User: A phenylalanine sits on a helix of this target, with an isoleucine beside it and lysines nearby. The protein is subunit B of aspartyl/glutamyl-tRNA(Asn/Gln) amidotransferase from an Omnitrophica bacterium, possibly just one domain of it, and the binder is an 88-residue minibinder.

Target: MAKDILVEMIETGKSPQEIVRQKGLSQISNSDEIEKIVDKVIEENTKSVSDFKNGKEKAIIFLVGQVMAKTKGKANPKMVNEVLRKKLSKGG

Starting binder: SPLSPEERAEVIEERIEEAVDLGLEEGPEELLEAVDELLDEYLSEEEREEVREYIEAAKRKVERAGDDEERRIDAIFKLKGVLYAVLL

Predicted structure:
Amino acid sequence: MAKDILVEMIETGKSPQEIVRQKGLSQISNSDEIEKIVDKVIEENTKSVSDFKNGKEKAIIFLVGQVMAKTKGKANPKMVNEVLRKKLSKGG
Amino acid sequence: SPLSPEERAEVIEERIEEAVDLGLEEGPEELLEAVDELLDEYLSEEEREEVREYIEAAKRKVERAGDDEERRIDAIFKLKGVLYAVLL
């Protein structure tokens, strides 16, 4: 625990655990965990999903952004794109 | 010799991660400048036009976050995902 963490605690009022979590984000590389999050994004964004399935390939860009925001950047974007494409192809 | 597709992707990933780190550490303006540079370097004019709506929407969320730290961080990570999807 460095001096920088103590300074941030004083300035923001955040606990040491919150500051460490924010600064030391771990990546989610487990495909099962990413699949669960992707399923939720697919359920929540039916228009973009429909657009993608109807041939608007670039609609996947929006969906990747939604997963990254939901996971606070912890999801591996390459796995997110792979999982999204897998789930949306022929799944309809 | 020229980079393999895999090596090129690794370079682009590193550049995206650097831009995101600048946005988190220095401020959103540095990130937005780096994004413009990445798009200019790696996309043709036609490719940029095809993805314009997604890029601009993500950039606007970063610009509009203002001093709200949580909104700013969320917007930056959304833009990161958009960059990966567009460039890789």

How does the binder sit on the target?

Expert: The structures are computer predictions, and every outcome is calculated from the modelled interface rather than measured. The binder's third and fourth helices lie against a stretch of the target running from K56 to K78, which includes that phenylalanine, F62. Each variant is built on the best design so far and compared with it.

User: The binder's E13, on its first helix, rests against the target's K78 and forms a salt bridge with it. Is E13I predicted to be better, worse or a tie?

Expert: Worse. I13 finds no steady partner, the binder shifts, and its Y84 also loses touch with the target's K78. Isoleucine cannot pair with a charge, so the swap probably removes a tether without replacing it.

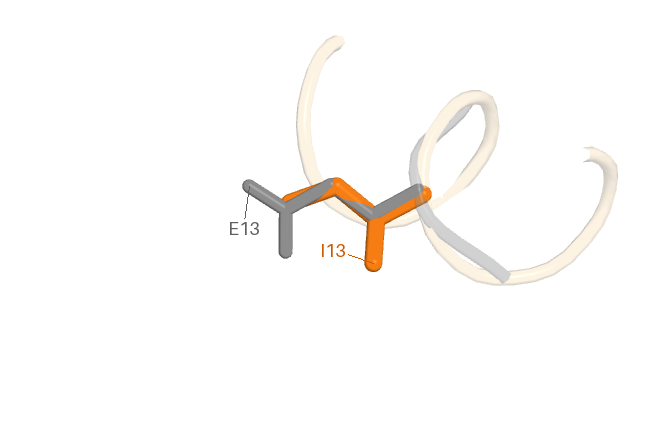
E13I, with the old binder laid onto the new pose and no target residue near enough to draw; close-ups show old side chains gray, new ones orange and target residues blue. Here and below, any dashes link polar atoms that lie close in one sampled model; some don't hold up in repeat predictions, and the text doesn't count them.

User: The binder's Y54, on helix 3, lies against the target's K58, I61 and F62, while its D74, on helix 4, touches the target's K72 and forms a salt bridge there. Does Y54N with D74S retain less predicted affinity than the starting design?

Expert: Yes, it retains less, and the model cannot place it reliably. Giving up both an aromatic ring and a charge pair could explain that, but their shares cannot be separated.

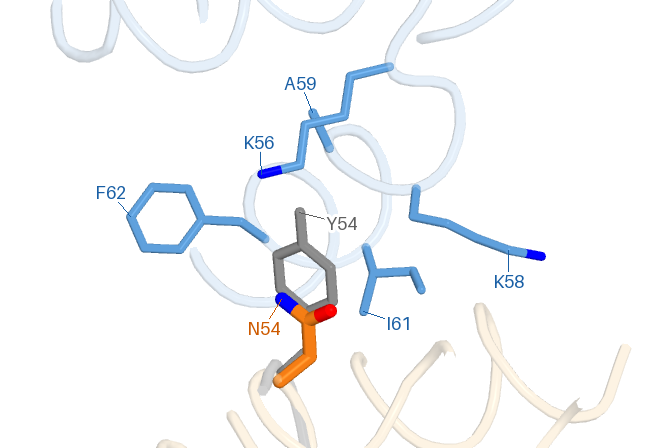
Y54N laid onto the earlier pose, beside target residues K56, K58, A59, I61 and F62.

User: The binder's E53, on helix 3, forms a salt bridge with the target's K56, and its A85, on helix 4, sits against the target's I61 and V64. Do E53Y and A85G together weaken or strengthen modelled binding?

Expert: They weaken it, leaving the binder's position uncertain. Tyrosine lacks the negative charge, and glycine lacks the methyl group that meets the hydrophobic patch. Either loss could be responsible.

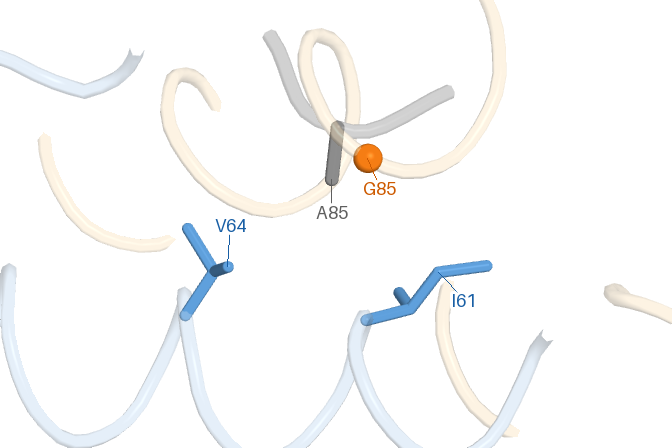
A85G beside the target's I61 and V64.

User: The binder's F77, on helix 4, rests on K72 and G73 in a target loop. What would you expect F77Y to do to binding strength, if anything?

Expert: The prediction is stronger binding, so Y77 carries forward. It touches the same two residues. The added hydroxyl may suit the polar edge of the site, but no new hydrogen bond appears to explain the gain.

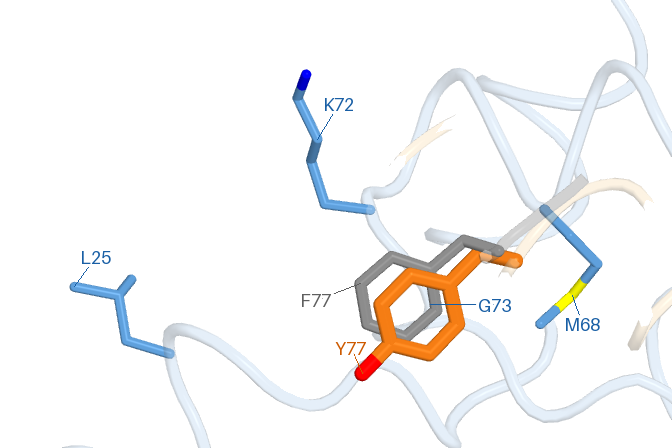
F77Y with the target's L25, M68, K72 and G73.

User: The binder's E10, on helix 1, has no steady contact, while its Y84, on helix 4, leans on the target's P77 and K78. What is the predicted effect of E10A with Y84S?

Expert: Positive, and both swaps join Y77 in the best design so far. A10 still has no steady partner, and S84 touches only the target's P77. The binder shifts, losing the salt bridges from its E13 to the target's K78 and from its E70 to the target's K72, so the E13 bridge is dispensable in this pose. Smaller side chains may let the helices settle differently, but the contacts do not account for the gain, and neither swap can claim it alone.

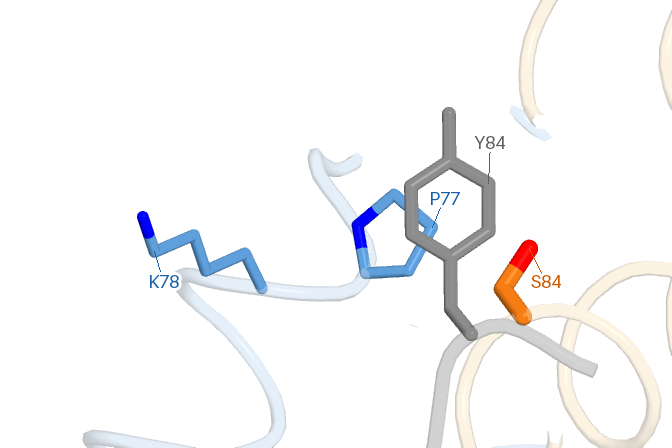
Y84S beside the target's P77 and K78.

User: The binder's Y54 now hydrogen-bonds to the target's K56 and nestles against K58, A59, I61 and F62. How does the model rate Y54P: better, worse or a tie?

Expert: Far worse. The binder moves, and P54 reaches only the target's I61 and F62, with no hydrogen bond. The broad tyrosine probably fills this spot as a smaller residue cannot, and proline may also distort helix 3.

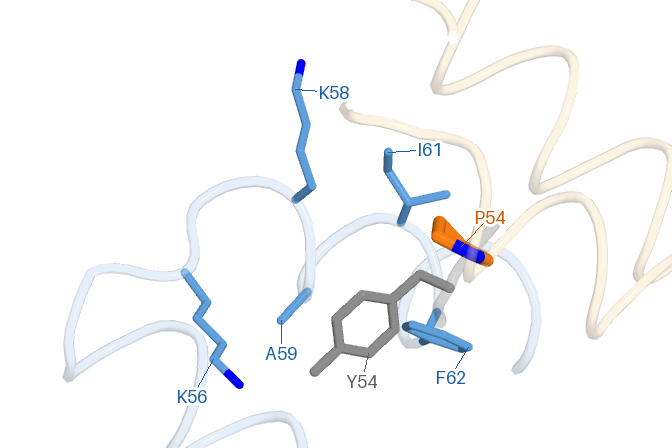
Y54P among the target's K56, K58, A59, I61 and F62.

User: The binder's A85 still sits on the target's I61 and V64. Does A85G on its own retain less computed affinity than the best design so far?

Expert: Yes, much less, and no dependable pose emerges. This time the loss belongs to glycine alone. Alanine's methyl probably fills a snug hydrophobic space, and alanine also supports a helix better than flexible glycine does.

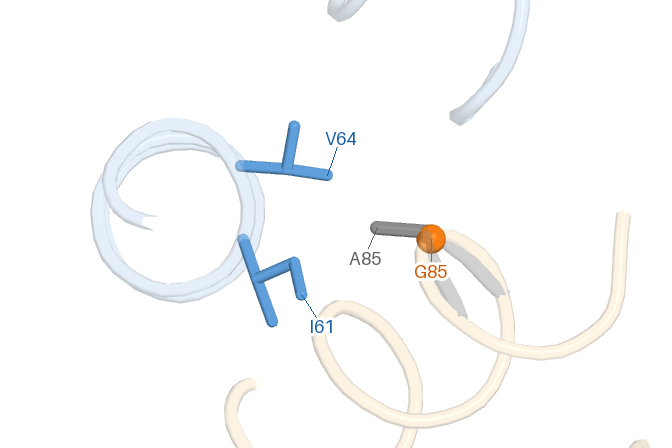
A85G laid onto the earlier pose, next to the target's I61 and V64.

User: The binder's Y54 contacts the target's K56, K58, A59, I61 and F62, and its Y77 covers the target's K72 and G73. Is Y54M with Y77L predicted to weaken or strengthen binding?

Expert: To weaken it greatly, with no clear placement on the target. Both replacements are hydrophobic, but neither has a flat ring or a hydroxyl. Greasiness alone seems insufficient at one or both positions.

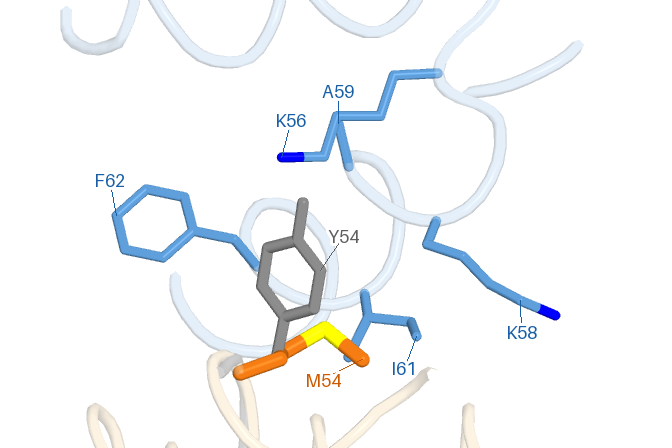
Y54M laid onto the earlier pose, with the target's K56, K58, A59, I61 and F62.

User: What would you expect from Y77Q alone, replacing the binder's ring over the target's K72 and G73?

Expert: Weaker binding is predicted. Q77 still touches both residues, so the list of partners does not explain the drop. A ring probably covers the lysine's carbon chain and the exposed glycine backbone better than a slender, flexible glutamine.

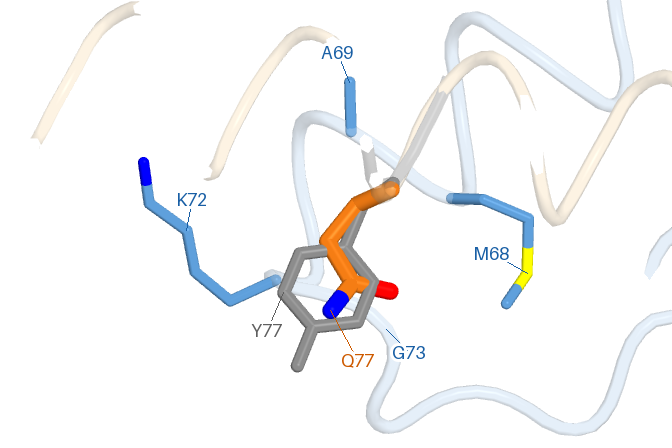
Y77Q near the target's M68, A69, K72 and G73.

User: The binder's E50, on helix 3, forms a salt bridge with the target's K58, while its E70, on helix 4, now has no steady partner. How does E50Q with E70Q affect predicted binding?

Expert: Negatively. Q50 only grazes the target's K58, and Q70 remains unpaired, although the binder's A10 gains a contact with the target's V20. Removing two negative charges may reduce attraction to this lysine-rich surface, but the broken bridge cannot be singled out as the cause.

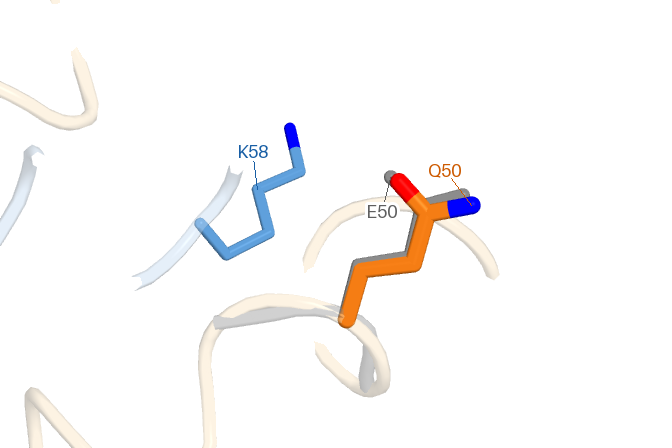
E50Q beside the target's K58, with the old binder laid onto the new pose.

User: Take Y54F with Y77R. The binder's Y54 hydrogen-bonds to the target's K56 and lies along K58, A59, I61 and F62, and its Y77 meets the target's K72 and G73. Is the prediction better, worse or a tie?

Expert: Far worse, and the model settles on no trustworthy arrangement. Phenylalanine keeps the ring but lacks the hydroxyl, while arginine would bring a positive charge near the target's K72. Either could hurt, so this does not establish that the hydroxyl is essential.

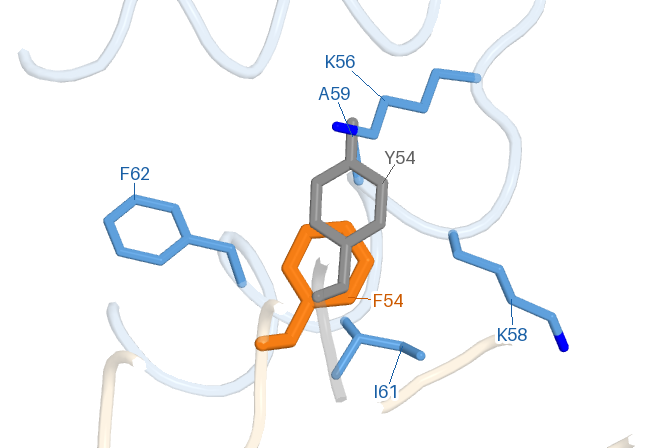
Y54F with the target's K56, K58, A59, I61 and F62.

User: The binder's E70 has no lasting contact with the target. Does E70Y retain less predicted affinity than the best design so far?

Expert: Yes, it retains less. Y70 finds no partner either, but things change elsewhere. The binder's E6 and A10 meet the target's V20, and its E7 hydrogen-bonds to the target's Q17, while its K78 loses a hydrogen bond to the target's Q66. The contacts give no clear reason. Both variants that neutralize E70 lose ground, so its charge may help from a distance.

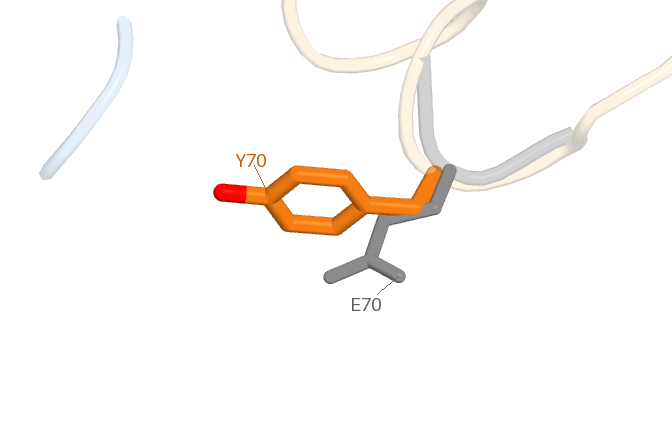
E70Y, with the old binder laid onto the new pose and no target residue within drawing range.

User: The binder's G81, on helix 4, just brushes the target's V64, G65 and M68. Does G81M weaken or strengthen binding in the model?

Expert: It weakens it sharply, and the complex can no longer be predicted with confidence. The light contact probably reflects two helices passing so closely that there is no room for a long side chain.

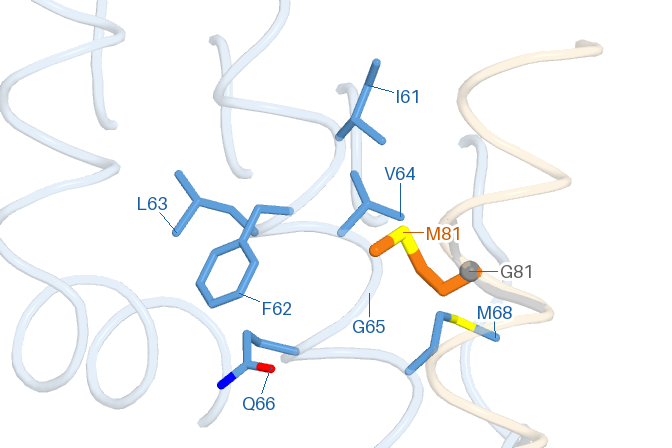
G81M laid onto the earlier pose, facing target residues including V64, G65 and M68.

User: The binder's V82 and V86, both on helix 4, press on the target's I61. What would you expect V82F with V86L to do to binding?

Expert: The prediction is much weaker binding, with no reliable pose. Both swaps keep hydrophobic character while adding bulk, so one or both may overcrowd the space around that isoleucine.

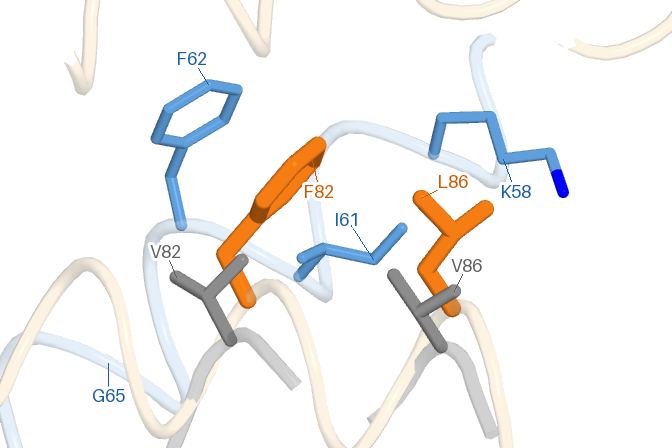
V82F and V86L with the target's K58, I61, F62 and G65.

User: The binder's E50 pairs with the target's K58, and its V86 touches the target's I61. What is the computed effect of E50F with V86T?

Expert: Negative, and heavily so, with the binder's placement left in doubt. Phenylalanine cannot form the salt bridge, and threonine, though shaped like valine, would bring a hydroxyl to a hydrophobic contact. The damage could come from either.

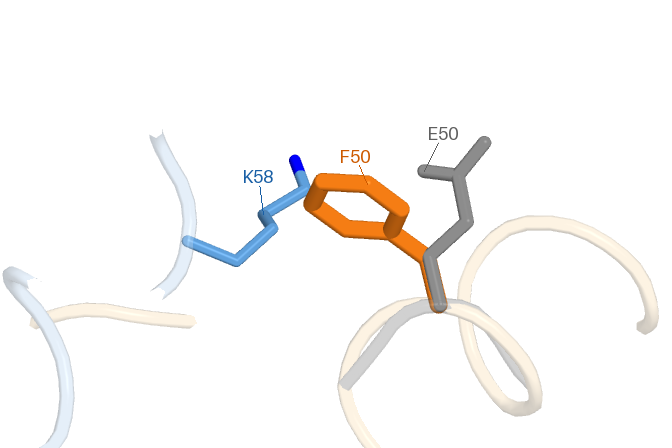
E50F laid onto the earlier pose, beside the target's K58.

User: The binder's Y54 spans the target's K56, K58, A59, I61 and F62, and its V82 also meets that I61. Would the model tag Y54N with V82R as better, worse or a tie?

Expert: Far worse, without a convincing pose. Asparagine offers much less surface than tyrosine, and arginine would put a long, charged side chain at a hydrophobic spot. Together they probably undo the cluster around the target's I61, though their separate effects are unknown.

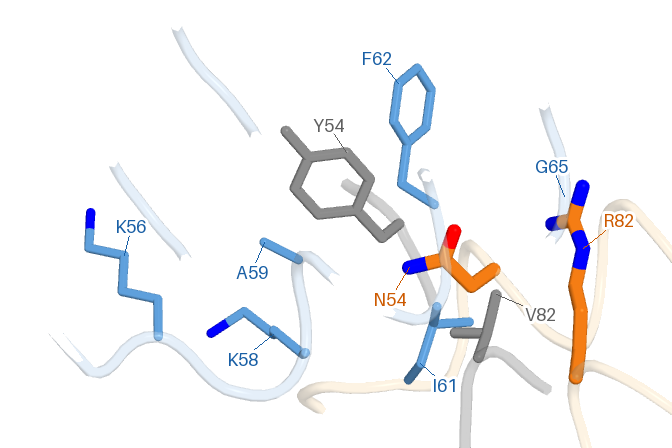
Y54N and V82R around the target's K56, K58, A59, I61, F62 and G65.

User: The binder's E14, on helix 1, has no steady contact. The binder's own K78, on helix 4, lies over the target's G65 and A69 and hydrogen-bonds to Q66. Does E14A with K78F retain less predicted affinity than the best design so far?

Expert: No, it holds far more, and both swaps are kept. The binder shifts, A14 skims the target's V20, and F78 settles against the target's F62, G65 and Q66. The ring plausibly uses the open space over the glycine and extends the hydrophobic cluster to F62, while removing a positive charge near a lysine-rich surface. Since the swaps come together, F78 cannot take sole credit.

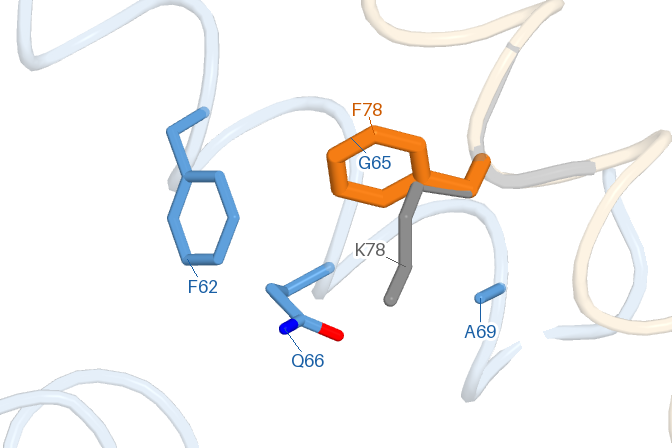
K78F with the target's F62, G65, Q66 and A69, the old binder laid onto the new pose.

User: Which design comes out best overall?

Expert: That last variant, which carries E10A, E14A, F77Y, K78F and Y84S. It is predicted to bind far better than the starting design, and its interface is modelled with confidence.

Final binder: SPLSPEERAAVIEARIEEAVDLGLEEGPEELLEAVDELLDEYLSEEEREEVREYIEAAKRKVERAGDDEERRIDAIYFLKGVLSAVLL

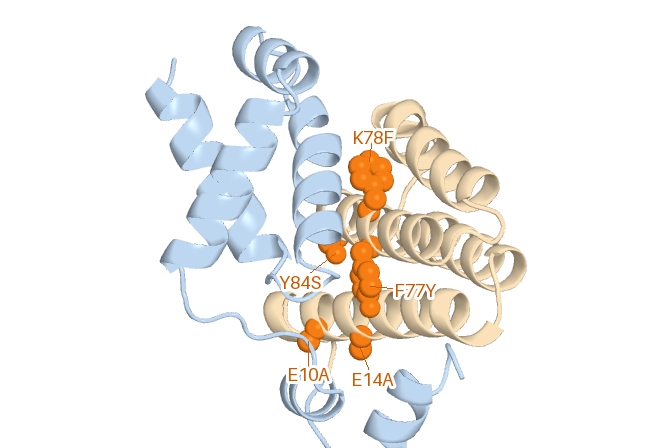
The whole final complex, with the target pale blue, the binder pale orange and side chains that differ from the start as orange spheres.

User: So what does this target want from a binder?

Expert: The predictions favor a close hydrophobic fit around the target's I61, F62, V64 and G65. On the binder, that means tyrosine at 54, which in the final model also hydrogen-bonds to the backbone of the target's A59, and phenylalanine at 78, seen together with alanine at 14. Compact V51, V82, A85 and V86 surround the target's I61, and glycine at binder position 81 appears to let the helices approach.

At the rim, the predictions favor tyrosine at binder position 77 over the target's K72 and G73. They also favor keeping acidic residues near the target's lysines: the binder's E53 and D74 pair with K56 and K72 in the final model, and E50 and E70 seem worth retaining. Small residues at binder positions 10 and 84 help as a pair.

The models discourage proline at binder position 54, glycine at 85, a long side chain at 81 and losing the ring at 77. Extra bulk or polarity at 82 and 86 also looks unfavorable, though that evidence comes only from combined swaps.